Target: DUF2185 domain-containing protein, from Gammaproteobacteria (the sequence may be one domain of it): MNKNVFDISEDTVVVTSTYIVKEKMPILYVMHEFDEVEGVIWQFHSGNNDYETDKILLVSLKNILNIDTTISDVSNLPVGFIARRKFIGDEWVFCQE
Starting binder, a minibinder of 63 residues: METEEELDEASERALDRALERGEAVSPEDLPVFVALSPEERAEARRNGRRYYRLLRRWLRRAR

Here is the predicted structure of the unmutated complex.
């Protein structure tokens, strides 16, 4: 069982893509956003710069943690920031969005 | 014709069921998206990352 270190429930809906879920590409780009309407949103992407809407998938945070436990290292990413890394296991670089 | 509230509820139920089963959900398959006009769908697609925010707004407000 993968431990959830995020401050949200593992049942929380998060955004990802077919590249992560179906094509099994590594998670290299994470966003922690605030939307005035939607509230706090987490997104997990491959970083391949393809953000076509037909590639977007909704999953639980639990599902993302089952795919890659090393994303737990971004749990302290502040709202309004993105995180990037070059490969699984690399250090995350935080940037304000 | 279904109301916005009925569409929001149906979409929330569909999403909850799929996520409980560990499945990934395309927003385009949710009743609230299916009910959009061609123009609204085109706008949602052009706004890539932002169209999900609008969808979640509807789902959250139904609670």
């Amino acid at each position: 069982m993968n431990k959830n270190v995020f401050d949200i429930s593992e049942d929380t809906v998060v955004v990802t893509s077919t590249y992560i879920v179906k094509e099994k590409m590594p998670i290299l780009y994470v966003m922690h956003e605030f939307d005035e309407v939607e509230g706090v949103i987490w997104q997990f992407h491959s970083g391949n710069n393809d953000y076509e809407t037909d590639k977007i998938l909704l999953v639980s945070l639990k599902n993302i943690l089952n795919i890659d436990t090393t994303i737990s290292d971004v749990s302290n990413l502040p709202v309004g920031f993105i995180a990037r890394r070059k490969f699984i296991g690399d250090e995350w670089v935080f940037c304000q969005e | 014709m279904e109301t916005e509230e009925e569409l929001d509820e149906a979409s929330e139920r569909a999403l909850d069921r799929a996520l409980e089963r560990g499945e990934a959900v395309s927003p385009e398959d949710l009743p609230v998206f299916v009910a959009l006009s061609p123009e609204e769908r085109a706008e949602a697609r052009r706004n890539g990352r932002r169209y999900y925010r609008l969808l979640r707004r509807w789902l959250r407000r139904a609670r």

The structures and the binding outcomes described here are all computational predictions from a structural model; they are likely, but none has been verified by measurement.

## Mutant 1: S26N and G48L

Two mutations were made to the starting design, the first incumbent: S26N in a loop and G48L in helix 4. The double mutant was expected to be a stronger binder, and it became the new incumbent. Asn26 kept the light contact that Ser26 had with the target's Ile56 and Leu57. Gly48 had only grazed the target's Tyr51 and Thr53, and Leu48 reached Ile56 as well. Elsewhere, the binder's Ala24 gained packing on Val21 and Leu55 on Leu58, while Arg49 lost its salt bridge with the target's Glu97. A plausible reason is the added nonpolar surface facing a nonpolar strand, but the two mutations were not separated.

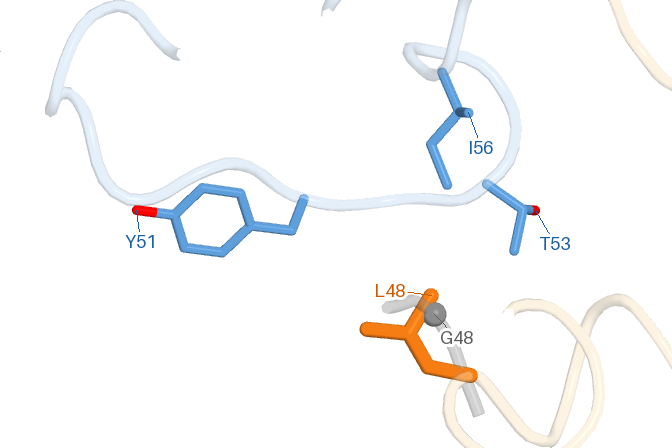
G48L beside the target's Tyr51, Thr53 and Ile56, with the old side chain in gray, the new one in orange and the target's residues in blue. Each close-up shows one of several predicted models, with close polar atoms joined by dashes; the discussion ignores those that don't recur across predictions.

## Mutant 2: V25L and R56Y

V25L changed a loop residue and R56Y one in helix 4. This mutant ranked worse, so the incumbent stayed. Residue 25 held the target's Leu58 through a hydrogen bond between the two backbones, and that bond survived the change to leucine. Arg56 had packed on the target's Glu38; Tyr56 packed on Val15, Glu38 and Ile41, which is more contact, not less. What went missing was the binder's Tyr51 packing on Ile56. One possible cost is the positive charge given up beside acidic Glu38, though the pairing leaves this open.

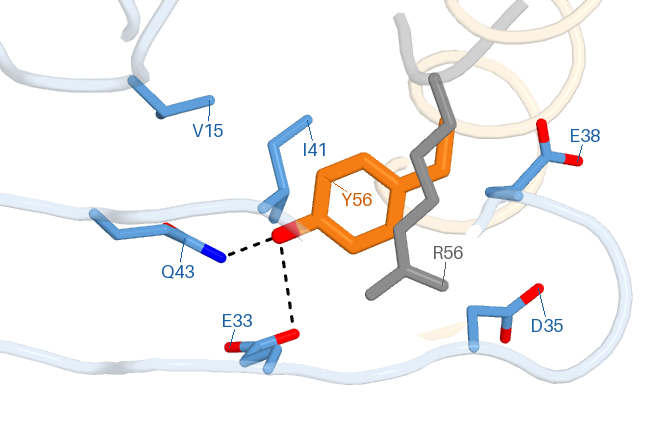
R56Y near the target's Val15, Glu33, Asp35, Glu38, Ile41 and Gln43.

## Mutant 3: A35M and Y51L

A35M sat in helix 2 and Y51L in helix 4. Together they were predicted to weaken binding greatly, and the incumbent was kept. Position 35 had no steady contact with the target before or after. Position 51 did: the incumbent's Tyr51 packed on the target's Thr53 and Ile56, and Leu51 held neither. Packing by Leu15 on Val13 and by Tyr52 on Ile56 went too. Leucine is smaller than tyrosine and has no aromatic ring, which probably left this patch poorly covered.

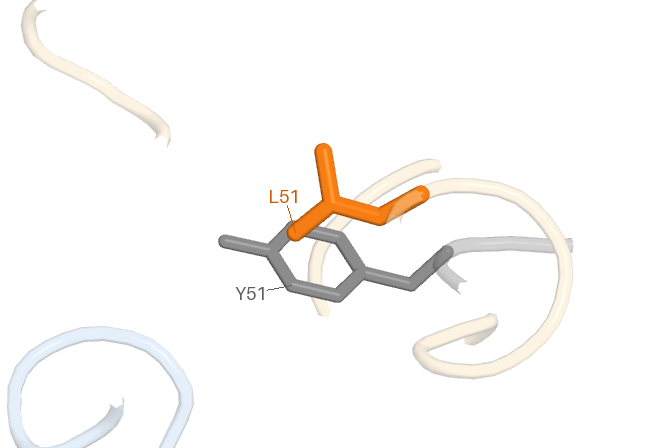
Y51L, with the old binder laid onto the new pose; no target residue is close enough to be drawn.

## Mutant 4: L48S

The single mutation L48S, in helix 4, was predicted to make about no difference, and the incumbent was not replaced. Leu48 had lightly touched the target's Tyr51, Thr53 and Ile56; Ser48 kept only a faint contact with Thr53. Position 48 lies at the margin of the interface, so a small polar side chain there seems to cost little. This also leaves it uncertain how much G48L contributed to the first mutant.

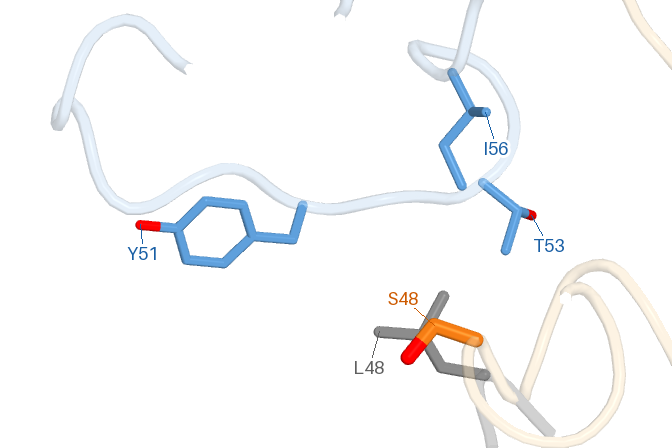
L48S beside the target's Tyr51, Thr53 and Ile56.

## Mutant 5: L15F and L48F

Phenylalanine was placed at two positions, by L15F in helix 1 and L48F in helix 4. The result ranked far worse than the incumbent, which stayed. Phe15 still packed on the target's Val13 and Leu58, as Leu15 had. Phe48 exchanged light touches for real packing on Val15, Gln43, Thr53 and Ile56, and Arg60 gained a salt bridge with Glu38. Against that, Tyr52 lost its packing on Ile56. The contacts do not account for so large a drop; crowding by the bulkier rings is one guess, and neither mutation can be blamed alone.

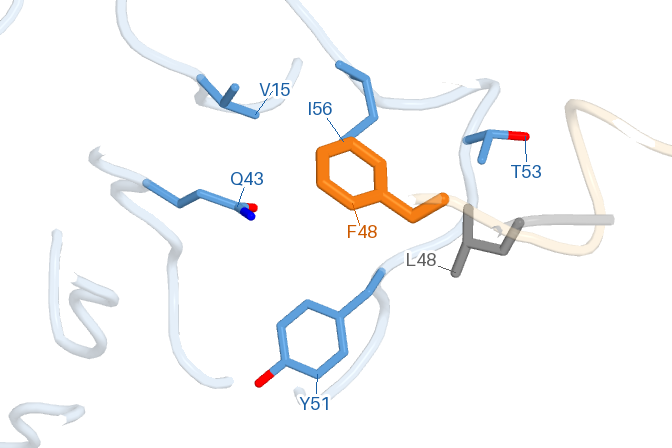
L48F among the target's Val15, Gln43, Tyr51, Thr53 and Ile56.

## Mutant 6: E28A and L55V

E28A lay in a loop and L55V in helix 4. The pair was expected to be a weaker binder, and the incumbent remained. Glu28 had made slight contact with the target's Thr53, and Ala28 made none that lasted. Leu55 had packed on Leu58, where the shorter Val55 only grazed it. The binder also settled in a somewhat different position on the target. Less nonpolar surface against Leu58 may be part of the reason, but E28A could have contributed.

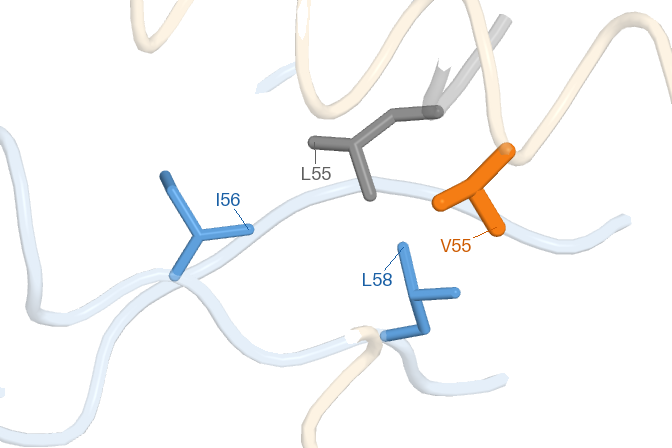
L55V beside the target's Ile56 and Leu58.

## Mutant 7: L19M and E28D

L19M in helix 1 was combined with E28D in a loop. Binding was predicted to be worse, and the incumbent carried on. Leu19 had packed on the target's Val59, and Met19 packed on Val13, Val59 and Ser60. Asp28, one carbon shorter than glutamate, lost the slight contact with Thr53, and Ala24 no longer packed on Val21. The broader contact at position 19 evidently did not make up for the rest of the change, and which mutation did the harm is unknown.

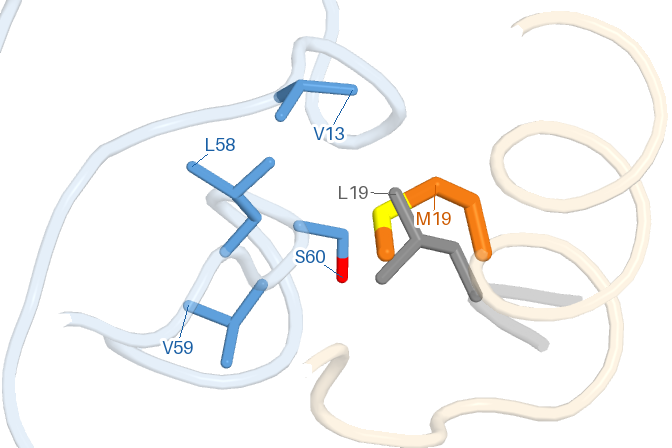
L19M near the target's Val13, Leu58, Val59 and Ser60.

## Mutant 8: G22Y and A24N

G22Y and A24N fell in the same loop, after helix 1. The mutant ranked far worse, and the incumbent was retained. Gly22 had made a backbone hydrogen bond to the target's Asn63, and Ala24 had packed on Val21 and Leu57. With both replaced, the model could not place the binder on the target with any confidence, so there are no new contacts worth reading. Both new side chains are much larger than the old ones and may simply not fit where the loop runs close to the target.

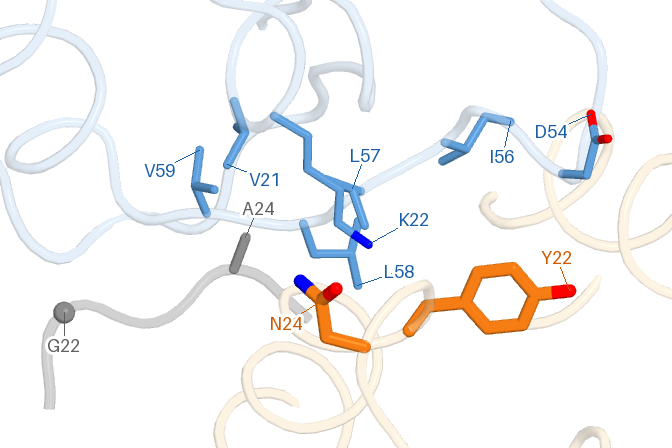
G22Y and A24N laid onto the earlier design's pose, with the target's Val21, Lys22, Asp54, Ile56, Leu57, Leu58 and Val59.

## Mutant 9: V25D and Y51L

V25D changed the loop again, and Y51L returned in helix 4 with this new partner. This mutant, too, was predicted to bind far worse, leaving the incumbent in place. Val25 had shared a backbone-to-backbone hydrogen bond with the target's Leu58, and Tyr51 had packed on Thr53 and Ile56. No trustworthy placement of the mutant emerged, so the fate of those contacts is unclear. A charged aspartate beside a largely nonpolar strand is a likely burden, as is the loss of the tyrosine ring.

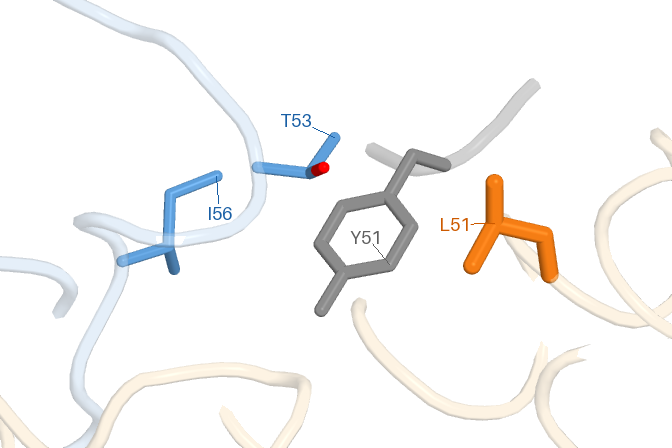
Y51L laid onto the earlier design's pose, with the target's Thr53 and Ile56.

## Mutant 10: L55W

L55W was made alone, in helix 4. It ranked worse than the incumbent, which stayed. Leu55 had packed on the target's Leu58, and Trp55 did the same. The loss was next door, where Tyr52 no longer packed on Ile56. Tryptophan is far bulkier than leucine, and it may have disturbed its neighbors without gaining anything new from the target.

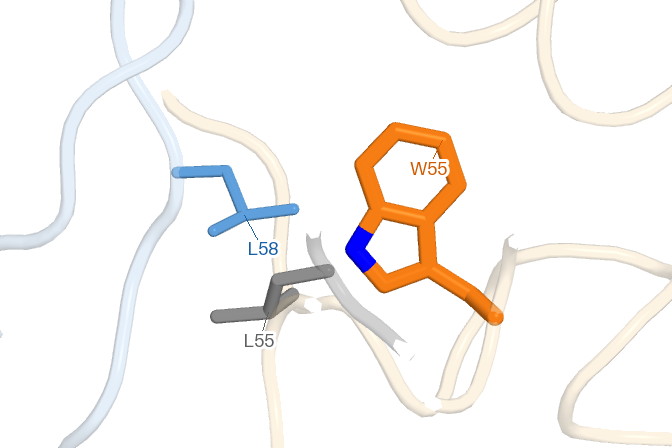
L55W beside the target's Leu58, with the old binder laid onto the new pose.

## Mutant 11: A62R

The only mutation was A62R, near the binder's C-terminal end. It was predicted to strengthen binding, and the mutant became the incumbent. Neither Ala62 nor Arg62 had a steady contact with the target, so the contacts do not explain the gain. A general attraction between the added positive charge and the acidic residues of the target is possible, but no particular partner was seen.

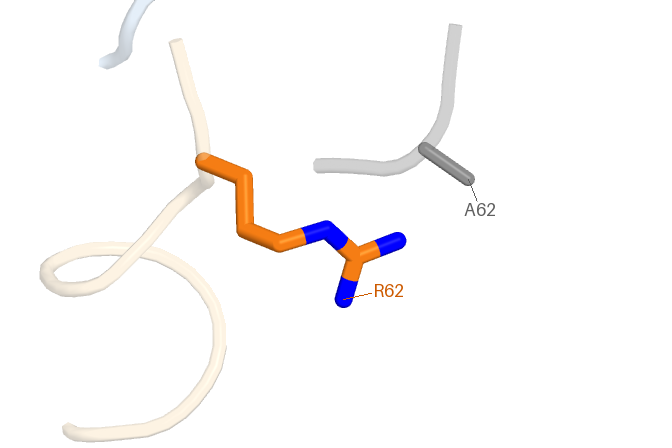
A62R, with the old binder laid onto the new pose; no target residue is close enough to be drawn.

## Mutant 12: N26S

N26S put the original loop serine back into the incumbent. The mutant was expected to be a weaker binder, so Asn26 was kept. Ser26 touched the target's Ile56 and Leu57 as lightly as Asn26 had. The binder as a whole shifted, however: Ala24 lost its packing on Val21, the backbone of Arg45 its hydrogen bond to Thr53, and Tyr52 its hydrogen bond to Gln43. Asparagine's larger polar side chain may help hold the loop in place, since its own contacts hardly changed.

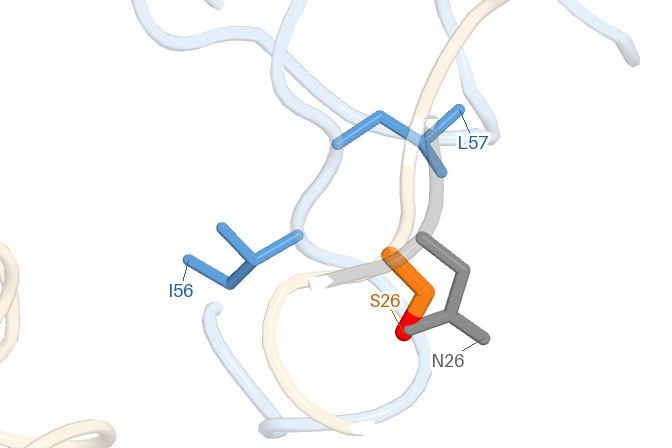
N26S beside the target's Ile56 and Leu57.

## Mutant 13: E2M and Y51F

E2M lay near the N-terminus and Y51F in helix 4. Together they were predicted to weaken binding, and the incumbent stayed. Position 2 had no steady contact in either version. Phe51 still packed on the target's Thr53 and Ile56, as Tyr51 had, and Leu59 gained packing on Val13. Lost were the backbone hydrogen bond from Arg45 to Thr53 and the packing of Arg60 on Gly39. Y51F removes only a hydroxyl, so that polar group may matter, although E2M was not ruled out.

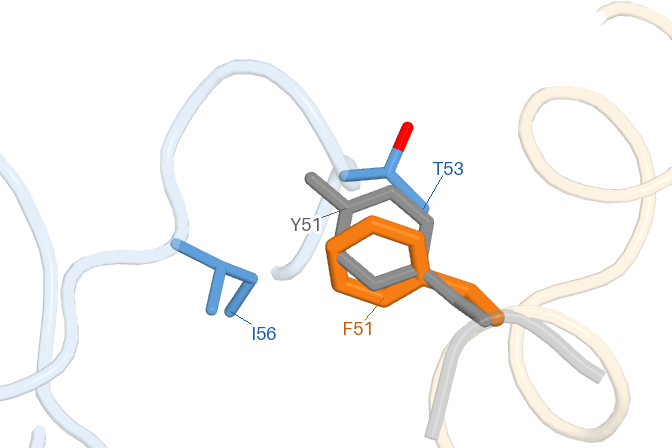
Y51F beside the target's Thr53 and Ile56.

## Mutant 14: L55V and L59A

Two leucines of helix 4 were shortened, by L55V and L59A. The mutant ranked worse, and the incumbent was unchanged. Val55 merely brushed the target's Leu58, where Leu55 had packed. Leu59 had packed on Ile41, and Ala59 had no steady contact at all. Arg56 gained packing on Ile41, which did not offset the change. The likely reason is the nonpolar surface lost at both positions, in shares that this mutant cannot divide.

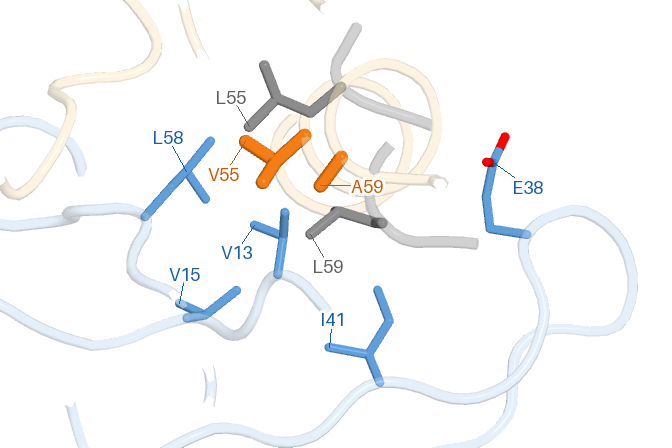
L55V and L59A near the target's Val13, Val15, Glu38, Ile41 and Leu58.

## Mutant 15: E20A and Y51F

Y51F came back, now with E20A in helix 1. Once more the mutant was expected to bind worse than the incumbent, which was kept. Position 20 touched nothing steadily before or after. Phe51 packed on the target's Ile56 but no longer on Thr53, and Leu59 again gained packing on Val13. Y51F has now ranked worse beside two different partners, which makes the missing hydroxyl a more likely cause, though still not an isolated one.

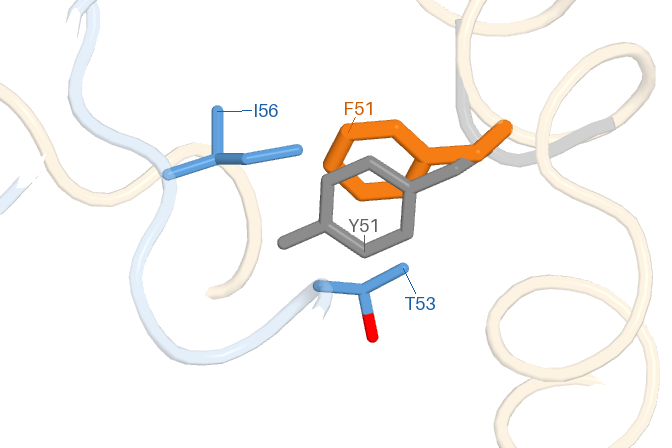
Y51F beside the target's Thr53 and Ile56.

## Mutant 16: D16S and W58M

D16S changed helix 1 and W58M helix 4. The pair ranked better and was carried forward as the new incumbent. Position 16 had no steady contact in either version. Trp58 had lightly touched the target's Val13 and Leu58, while Met58 touched only Val13, and Arg60 lost its packing on Gly39. Contacts therefore fell slightly as predicted binding rose, and they do not explain the gain. Methionine is slimmer and more flexible than tryptophan and may sit more easily at this edge, but D16S could be responsible instead.

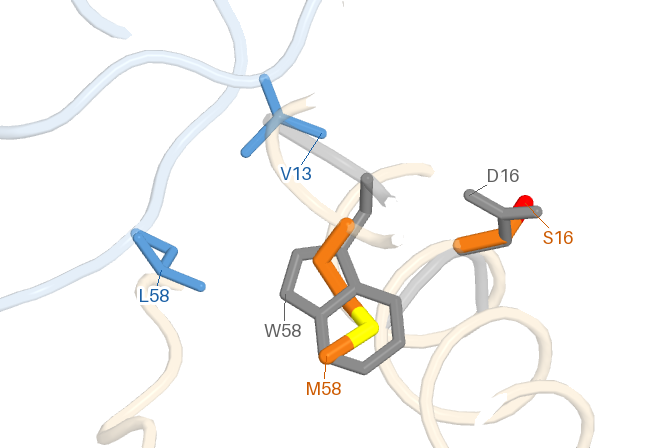
D16S and W58M near the target's Val13 and Leu58.

## Mutant 17: L59A

L59A was tried by itself in helix 4. It was predicted to bind far worse, and the incumbent stood. Leu59 had made light contacts with five target residues, Val13, Val15, Glu38, Ile41 and Leu58; Ala59 packed on Val13 alone. Arg53 gained packing on Glu38 and Arg56 on Ile41, without rescuing the mutant. Alanine is probably too small to cover this nonpolar patch.

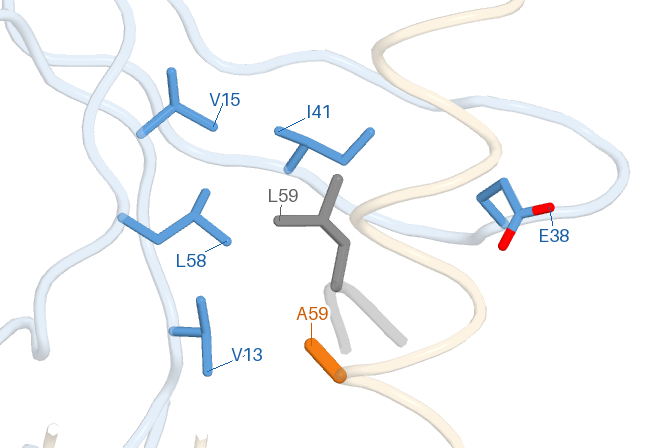
L59A among the target's Val13, Val15, Glu38, Ile41 and Leu58.

## The final design and what this target wants

The best design was mutant 16, which carries D16S, S26N, G48L, W58M and A62R and was predicted to bind far better than the starting design: METEEELDEASERALSRALERGEAVNPEDLPVFVALSPEERAEARRNLRRYYRLLRRMLRRRR

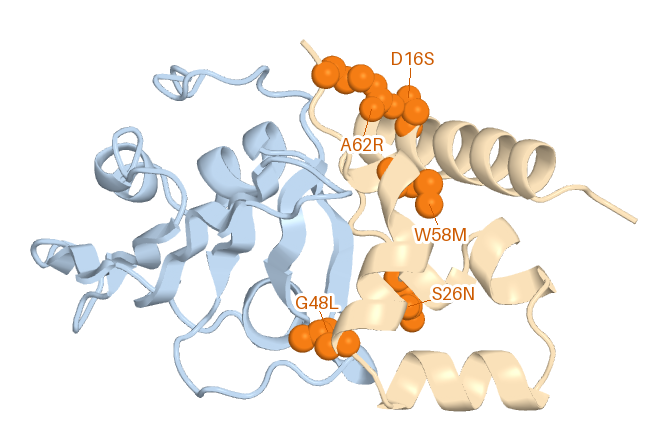
The whole final complex, with the target in pale blue, the binder in pale orange and the side chains that differ from the start as orange spheres.

The predictions favor a binder that covers the target's nonpolar strands, around Val13, Val15 and Ile56 to Val59, with well-fitted nonpolar side chains. In helix 4, Leu59 has the clearest support, because alanine alone there was costly. Leu55 also looks well sized: tryptophan alone ranked worse, and valine did so in two pairs. Position 51 seems to want tyrosine, since leucine and phenylalanine each ranked worse twice, always with a partner mutation. Tyr52 packs on Val15 and Ile56 and hydrogen-bonds to Gln43, but it was never mutated.

The loop from Gly22 to Pro27 runs close to the target and contributes backbone hydrogen bonds to Asn63 and Leu58. Small residues at 22 and 24 and a nonpolar one at 25 are the safer choice, though every change at those three positions was made in a pair. Asn26 is preferred to serine. In helix 1, leucine at 15 and 19 is favored, again on paired evidence.

At the edges, position 48 tolerated leucine or serine, and Arg62 helped without a visible contact. Near Glu38, a positive charge at position 56 seems worth keeping, though its one replacement was also made in a pair. Above all, the predictions advise against bulky rings where a leucine already fits, and against counting contacts alone: several mutants gained them and still ranked worse.